# Substitutions in an antibody Fv against a Burkholderia DUF7716 protein

The target, a DUF7716 domain-containing protein from Burkholderia: MRGPEDFKNRTFQLAEFIAVVRAKAERRAGYDPAWLYDVYGKDGDAELCPQQTIFIGDTVQVDDEDREIYPERVTELGYVFQYACEHFQDVVDLAYRQKPDASIEEVVRCLNHFDRYDDFLDLGPNGMKSQA

The starting antibody Fv: VH: QVQLTESGPGLVAPSQSLSITCTVSGFSYSLGGVHWVRQPPGKGLEWLVVIKKKGSTYYNSALKSRLSISKDNSKSQVFLKMNSLQTDDTAMYYCARGFSMAYWGQGTTLTVSS VL: DIELTQSPATLSVTPGDSVSLSCRASQSVEVLLHWYQQKSHESPRLLIKYADFLESGIPSRFSGSGSGTDFTLSINSVETEDFGMYFCQQFYSNTYTFGGGTKLEIK

Structure prediction before any mutation:
């Protein structure tokens, strides 16, 4: 990506964006607020699926009373917060670090597991962690 | 910008309880859980406890009987309590945030002395 | 809890030297290990995630390697600002254990 405009304020299929994140194409070394993003979906309570459309937008802000302030474009398009940039990147990076040939379905399971349990799904030789 | 600030009593007598607060400014959904880590003078880091974004808590097994952690999302605060303090609980106490503990406060010193 | 053993405890070097710091886990933590730097009177600073992922903003002279039980932090051409303590930390279990640290000091 030459700049944030190549990925922000756009829709992707989830599988497509996972590939972008795996390649680290949407980030730079060092702190740069212009490269920060959040992942938005149509239903924040639903589990993610690989063919789901997501919106990549500016980060959710928080006022002094800890109330969320969504970017105007996200609200206009009817999207809701799904994933923070840092968490999405960590889950994708760690999934492929543990299993370089992980399927998209396996990575999406890691994303759903982290969202539900605040913990990483183990893709190592011992297989999946508890199916709880 | 995300900042963490620890606040606590500074000096406490033995057998009393510690209560310290981590205040997180700039908090958003992108923020992970909050950890407490301590460092006795001249020694290494000792992880104490985490409260995760969704409220699950995990404790250092050696200290679990004396520790509790809670949070108040409306104030962006995380609270550490530690009972039955002894002189060897004297340390710098840090809060740290994130899945990978990328953000740290400056720490607050606790001295346990009679 | 998983124990992490760091060696050496102290490493005395001259600026410009290249060094390696060791961290050994009591059981496999796969790649779920971080490295931190702590300079005197400062809070810890994350250097390396997941054994070998360089944190944003960290100089490229730092690198990590290893998996399972044996991990290495390498510093190519040590600079004067690199002196201080280095800690490994595992997050394979929910207890997030730190190693005892390695002090990097000027010879």
């Amino acid at each position: 990506m030459r700049g944030p405009e190549d990925f922000k304020n756009r829709t992707f299929q989830l599988a497509e964006f996972i590939a972008v994140v795996r390649a680290k194409a949407e980030r730079r070394a060092g702190y740069d607020p212009a490269w920060l993003y959040d992942v938005y979906g149509k239903d924040g309570d639903a589990e993610l699926c690989p063919q789901q459309t997501i919106f990549i937008g500016d980060t959710v802000q928080v006022d002094d009373e800890d109330r969320e302030i969504y970017p105007e474009r996200v609200t206009e398009l009817g999207y809701v917060f799904q994933y923070a940039c840092e968490h999405f990147q960590d889950v994708v990076d760690l999934a492929y670090r543990q299993k370089p040939d992980a399927s998209i379905e396996e990575v999406v399971r890691c994303l759903n597991h982290f969202d539900r349990y605040d913990d990483f799904l183990d893709l190592g030789p011992n297989g999946m962690k508890s199916q709880a | 910008q995300v900042q963490l600030t620890e606040s606590g009593p500074g000096l406490v007598a033995p057998s009393q309880s510690l209560s310290i607060t981590c205040t997180v400014s700039g908090f958003s959904y992108s923020l992970g859980g909050v950890h407490w880590v301590r460092q006795p003078p001249g020694k290494g880091l000792e992880w104490l406890v985490v409260i995760k974004k969704k409220g699950s808590t995990y404790y250092n097994s050696a200290l679990k009987s004396r520790l509790s952690i809670s949070k108040d999302n409306s104030k962006s605060q995380v609270f550490l309590k530690m009972n039955s303090l002894q002189t060897d609980d004297t340390a710098m106490y840090y809060c740290a945030r994130g899945f990978s503990m990328a953000y740290w406060g400056q720490g607050t010193t606790l001295t346990v002395s009679s | 809890d998983i124990e992490l053993t760091q060696s050496p405890a102290t490493l005395s070097v001259t600026p410009g030297d290249s060094v390696s710091l060791s961290c050994r886990a009591s059981q496999s933590v796969e790649v779920l290990l971080h490295w931190y730097q702590q300079k005197s009177h400062e809070s810890p600073r994350l250097l390396i995630k997941y054994a070998d992922f360089l944190e944003s903003g960290i100089p490229s002279r730092f690198s990590g390697s290893g998996s399972g039980t044996d991990f290495t932090l390498s510093i190519n051409s040590v600079e004067t600002e690199d002196f201080g303590m280095y800690f490994c930390q595992q997050f394979y279990s929910n207890t997030y254990t730190f190693g005892g640290g390695t002090k990097l000091e000027i010879k």

Residues are numbered sequentially along each chain, not by an antibody scheme. Nothing here is measured: all structures and outcomes are computed predictions.

The site combines helices and loops. At the start, the light chain meets the target's helical Asp90, Asp93, Leu94 and Arg97. Heavy-chain CDR-H2 reaches target Arg116 and Asp118, while CDR-H3 lies against target Asp90, Phe114 and Phe120. Each variant is compared with the parent sequence, the best design so far.

## Heavy-chain leucine 31 to tryptophan and lysine 53 to proline

Predicted binding is unchanged, so the parent sequence stays. Heavy-chain Leu31 only grazes target His87, and tryptophan finds no lasting partner. Heavy-chain Pro53, which has no backbone NH, loses the lysine's backbone hydrogen bond to target Asp118. That bond appears dispensable here.

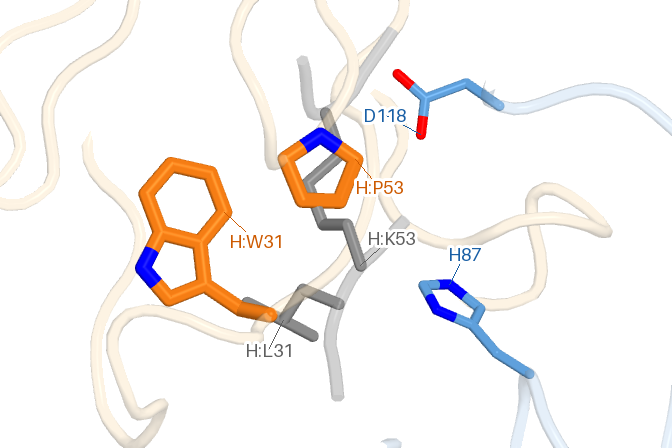
Heavy-chain leucine 31 to tryptophan and lysine 53 to proline near target His87 and Asp118, with old side chains gray, new ones orange and target residues blue. Each close-up shows one of several predicted models, with close polar atoms joined by dashes; the description keeps to bonds found in a majority of the models.

## Heavy-chain tyrosine 29 to histidine and phenylalanine 99 to leucine

The modelled interaction holds steady, and neither substitution is kept. The pose shifts, with heavy-chain His29 resting against target Phe81. Heavy-chain Leu99 retains the phenylalanine's contacts with target Asp90, Phe114 and Phe120 and adds His87, suggesting that an aromatic ring is optional there.

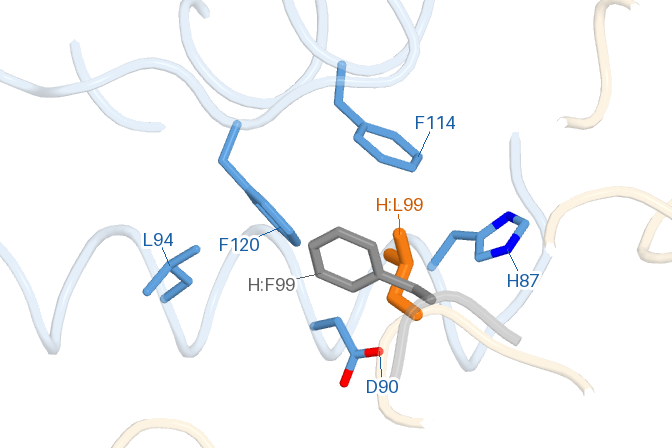
Heavy-chain phenylalanine 99 to leucine among target His87, Asp90, Phe114 and Phe120.

## Heavy-chain leucine 31 to tyrosine and light-chain lysine 49 to tryptophan

This pair is predicted to impair binding severely and is dropped. Heavy-chain Leu31 has little contact to lose, but light-chain Lys49, a framework residue, forms a salt bridge with target Asp90 that tryptophan cannot make. That loss is a plausible cause, though the variant has no reliable pose to inspect.

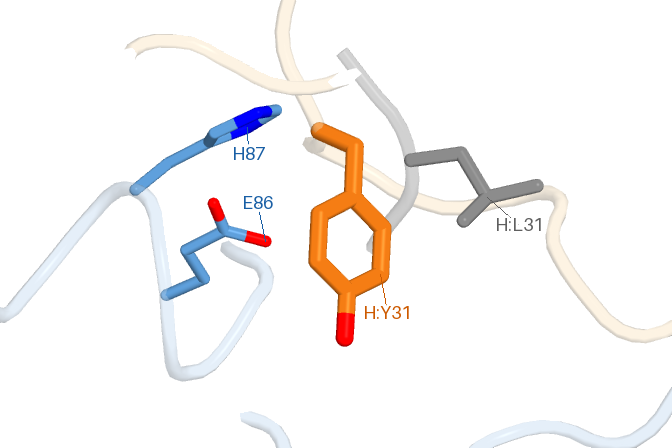
Heavy-chain leucine 31 to tyrosine, laid onto the parent pose beside target Glu86 and His87.

## Heavy-chain serine 30 to glutamate and light-chain tyrosine 92 to methionine

These substitutions are expected neither to help nor to hurt, and the parent sequence stands. Heavy-chain Glu30 reaches further than serine, lying against target Phe81 and hydrogen bonding to His87. Light-chain Met92 loses the tyrosine's faint contacts with target Asp122 and Lys129. A new hydrogen bond need not yield a net gain.

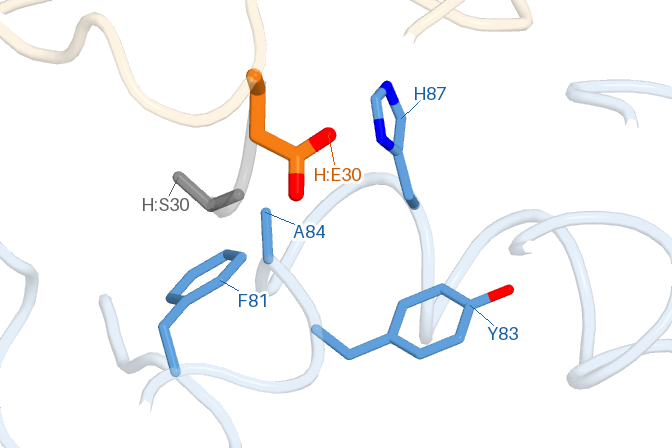
Heavy-chain serine 30 to glutamate near target Phe81 and His87, with the parent laid onto the new pose.

## Heavy-chain phenylalanine 27 to leucine and leucine 31 to isoleucine

Predicted binding stays level, and neither change carries forward. Before and after, heavy-chain position 27 skims target Val62 and heavy-chain position 31 skims target His87. Exchanging hydrophobic side chains probably matters little with so little contact.

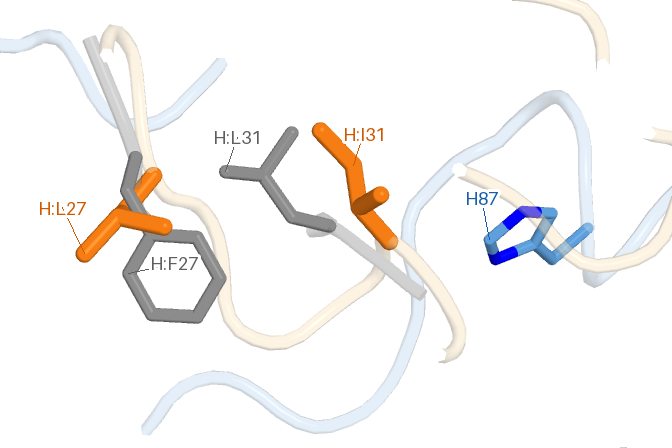
Heavy-chain phenylalanine 27 to leucine and leucine 31 to isoleucine with target His87, the parent laid onto the new pose.

## Heavy-chain lysine 53 to aspartate and light-chain lysine 49 to glycine

The modelled interaction gets much weaker, and the variant is discarded. No dependable pose emerges, but both lysines face target acids in the parent sequence. Heavy-chain Asp53 could repel target Asp118, while light-chain Gly49 cannot bridge to target Asp90. Either or both may be responsible.

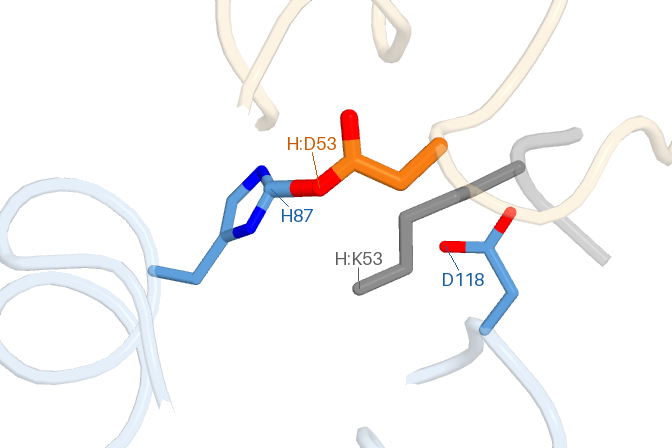
Heavy-chain lysine 53 to aspartate with target His87 and Asp118.

## Heavy-chain arginine 97 to histidine and light-chain phenylalanine 53 to tyrosine

No appreciable change in binding is predicted, so the parent sequence remains. Neither residue at heavy-chain position 97 touches the target steadily. Light-chain Phe53 lies against target Asp93 and Arg97, whereas tyrosine only brushes Asp93. The contacts do not explain why this loss is tolerated.

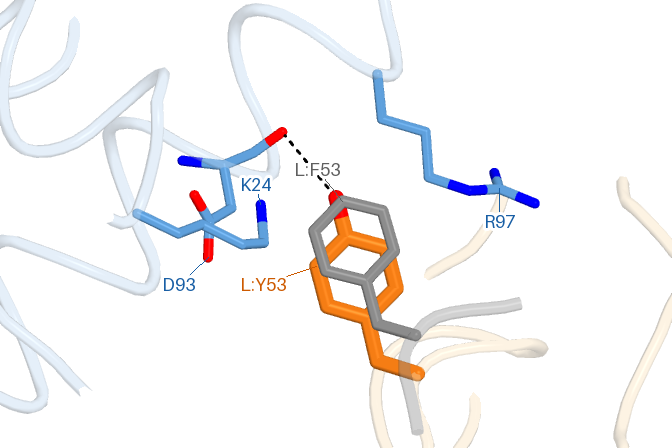
Light-chain phenylalanine 53 to tyrosine near target Lys24, Asp93 and Arg97.

## Heavy-chain serine 100 to aspartate and light-chain tyrosine 50 to proline

Expected to hurt binding badly, this pair is set aside. Without a trustworthy pose, the explanation rests on the parent's contacts. Light-chain Tyr50 hydrogen bonds to target Asp90 and covers Leu94; proline lacks its hydroxyl and reach, and may distort the loop. Heavy-chain Asp100 would also bring negative charge near target Glu86 and Asp90.

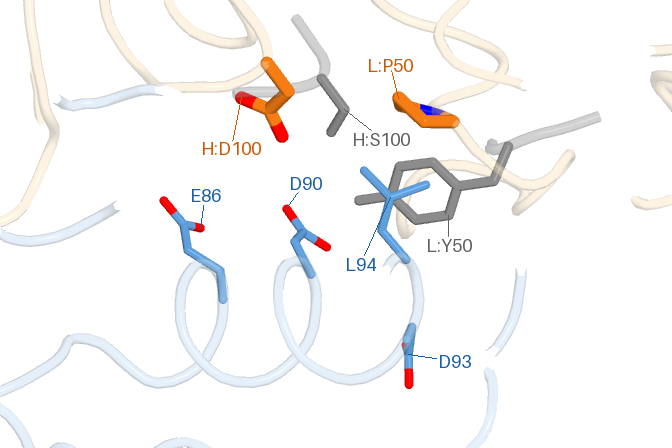
Light-chain tyrosine 50 to proline and heavy-chain serine 100 to aspartate with target Glu86, Asp90 and Leu94.

## Light-chain lysine 49 to glutamate and serine 56 to glycine

Predicted binding is sharply reduced, and the parent sequence is retained. The variant cannot be placed with confidence. Light-chain Ser56 merely grazes target Arg28 and Gly30, so the charge reversal opposite target Asp90 is the likelier cause. Three different replacements of light-chain Lys49 now accompany large predicted losses, implicating its salt bridge, although none is tested alone.

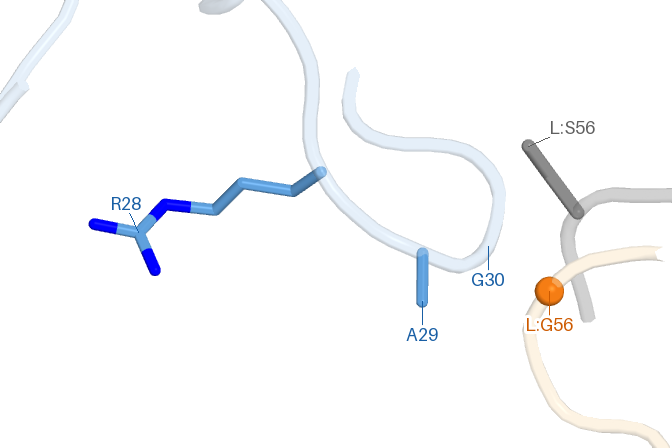
Light-chain serine 56 to glycine beside target Arg28, Ala29 and Gly30.

## Heavy-chain lysine 52 to asparagine and light-chain serine 56 to tryptophan

The modelled interaction is about as strong as before, and the pair is not adopted. In a shifted pose, light-chain Trp56 spreads over target Arg27, Arg28 and Ala29. Heavy-chain Asn52 still touches target Asp118 but loses the lysine's hydrogen bond to its backbone. Gains and losses may cancel.

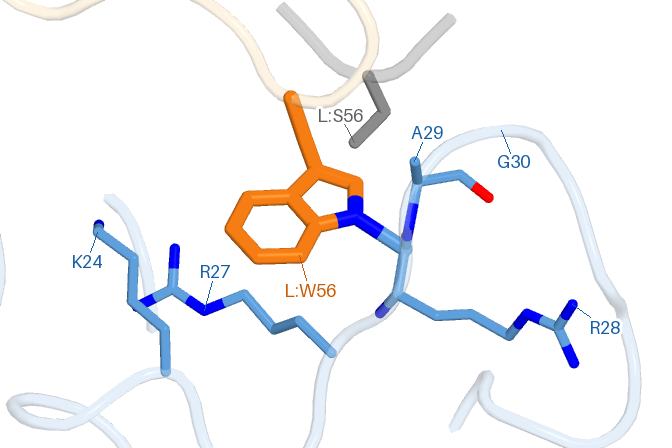
Light-chain serine 56 to tryptophan beside target Arg27, Arg28 and Ala29.

## Heavy-chain leucine 31 to histidine and glycine 32 to phenylalanine

Predicted binding is greatly improved, and this variant becomes the parent sequence. Both old residues only brush target His87. Now heavy-chain His31 hydrogen bonds to target Glu68 and leans on Phe81, while heavy-chain Phe32 settles against target Ala84, Glu86 and His87.

Histidine's polar ring seems suited to a spot with both an acid and an aromatic neighbour, and phenylalanine probably fills space that glycine leaves empty. Elsewhere, heavy-chain Ser28 gains a hydrogen bond to target Glu68, and heavy-chain Lys53 gains one to the backbone of target Phe114. The credit belongs to the substitutions as a pair.

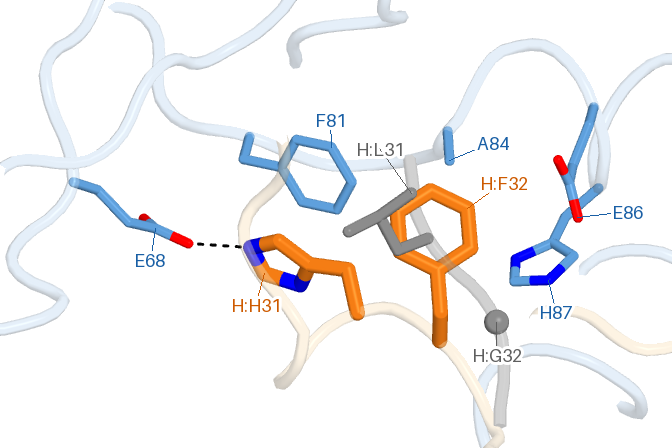
Heavy-chain leucine 31 to histidine and glycine 32 to phenylalanine among target Glu68, Phe81, Ala84, Glu86 and His87, with the earlier binder laid onto the new pose.

## Heavy-chain lysine 53 to asparagine and light-chain phenylalanine 53 to glutamate

Together these are predicted to impair binding, and neither is kept. Heavy-chain Asn53, shorter and uncharged, loses the hydrogen bonds to the backbone of target Phe114 and Asp115 and scarcely reaches Asp118. Light-chain Glu53 trades packing against target Asp93 and Arg97 for a salt bridge with target Lys24, apparently too little compensation.

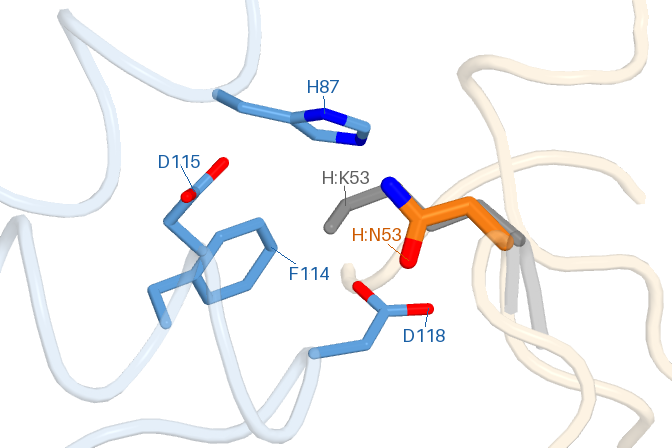
Heavy-chain lysine 53 to asparagine near target Phe114, Asp115 and Asp118.

## Heavy-chain histidine 31 to isoleucine and phenylalanine 32 to threonine

The modelled interaction gets far weaker, so the parent sequence keeps both rings. Heavy-chain Ile31 loses contact with target Glu68 and Phe81, and the small heavy-chain Thr32 only skims target His87. Heavy-chain Lys53 also loses its hold on target Phe114, suggesting that the two rings help seat the neighbouring loop.

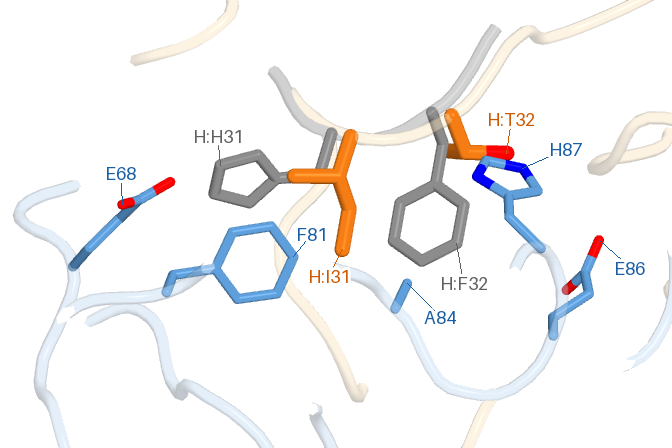
Heavy-chain histidine 31 to isoleucine and phenylalanine 32 to threonine among target Glu68, Phe81, Ala84, Glu86 and His87.

## Heavy-chain serine 30 to arginine and phenylalanine 99 to glutamate

This pair is expected to help binding, and both substitutions join the parent sequence. Where serine just grazes target Glu68, the long, positive heavy-chain Arg30 lies along it and reaches target Asp66, forming a salt bridge and a hydrogen bond to its backbone.

Heavy-chain Glu99 gives up packing against target Phe114. Elsewhere, heavy-chain Lys54 gains a hydrogen bond to the backbone of target Asp115, while heavy-chain Ser100 loses one to target Asp90. The new contacts plausibly outweigh the losses, but neither substitution is tested separately.

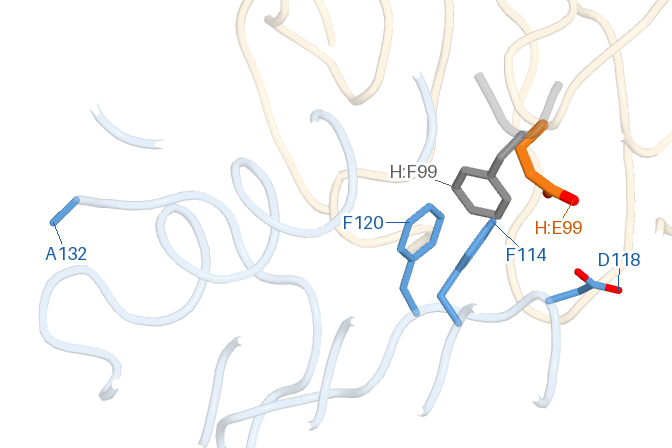
Heavy-chain phenylalanine 99 to glutamate near target Phe114, Asp118 and Phe120.

## The final design and what the target wants

The best design carries heavy-chain Arg30, His31, Phe32 and Glu99, and its predicted binding is greatly improved over the start.

Its sequence: VH: QVQLTESGPGLVAPSQSLSITCTVSGFSYRHFGVHWVRQPPGKGLEWLVVIKKKGSTYYNSALKSRLSISKDNSKSQVFLKMNSLQTDDTAMYYCARGESMAYWGQGTTLTVSS VL: DIELTQSPATLSVTPGDSVSLSCRASQSVEVLLHWYQQKSHESPRLLIKYADFLESGIPSRFSGSGSGTDFTLSINSVETEDFGMYFCQQFYSNTYTFGGGTKLEIK

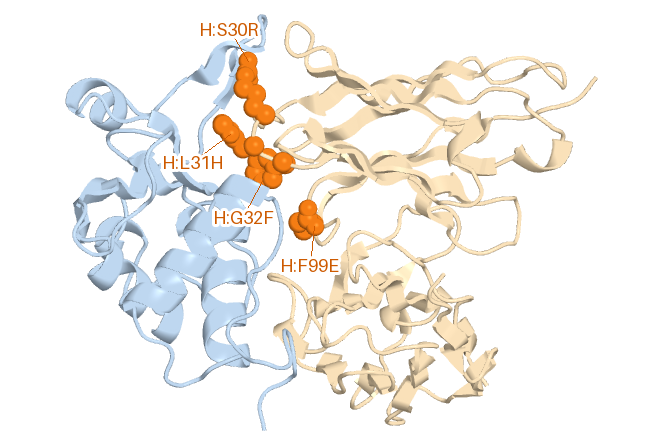
The final complex, with the target pale blue, the binder pale orange and side chains that differ from the start as orange spheres.

In heavy-chain CDR-H1, the predictions favor a long positive side chain at position 30 facing target Asp66, a hydrogen-bonding ring at 31 by target Glu68 and Phe81, and an aromatic at 32 against target Ala84, Glu86 and His87. These preferences all come from paired substitutions. With those rings present, they also favor keeping heavy-chain Lys53 near target Phe114, Asp115 and Asp118, while heavy-chain position 99 appears permissive.

On the other chain, the predictions favor light-chain Lys49 and Tyr50 holding target Asp90, with light-chain Asp52 and an aromatic at light-chain position 53 near target Arg97 and Asp93. They argue against removing the partners of target Asp90, replacing the CDR-H1 rings with small branched residues, or turning lysines that face target acids into acids themselves.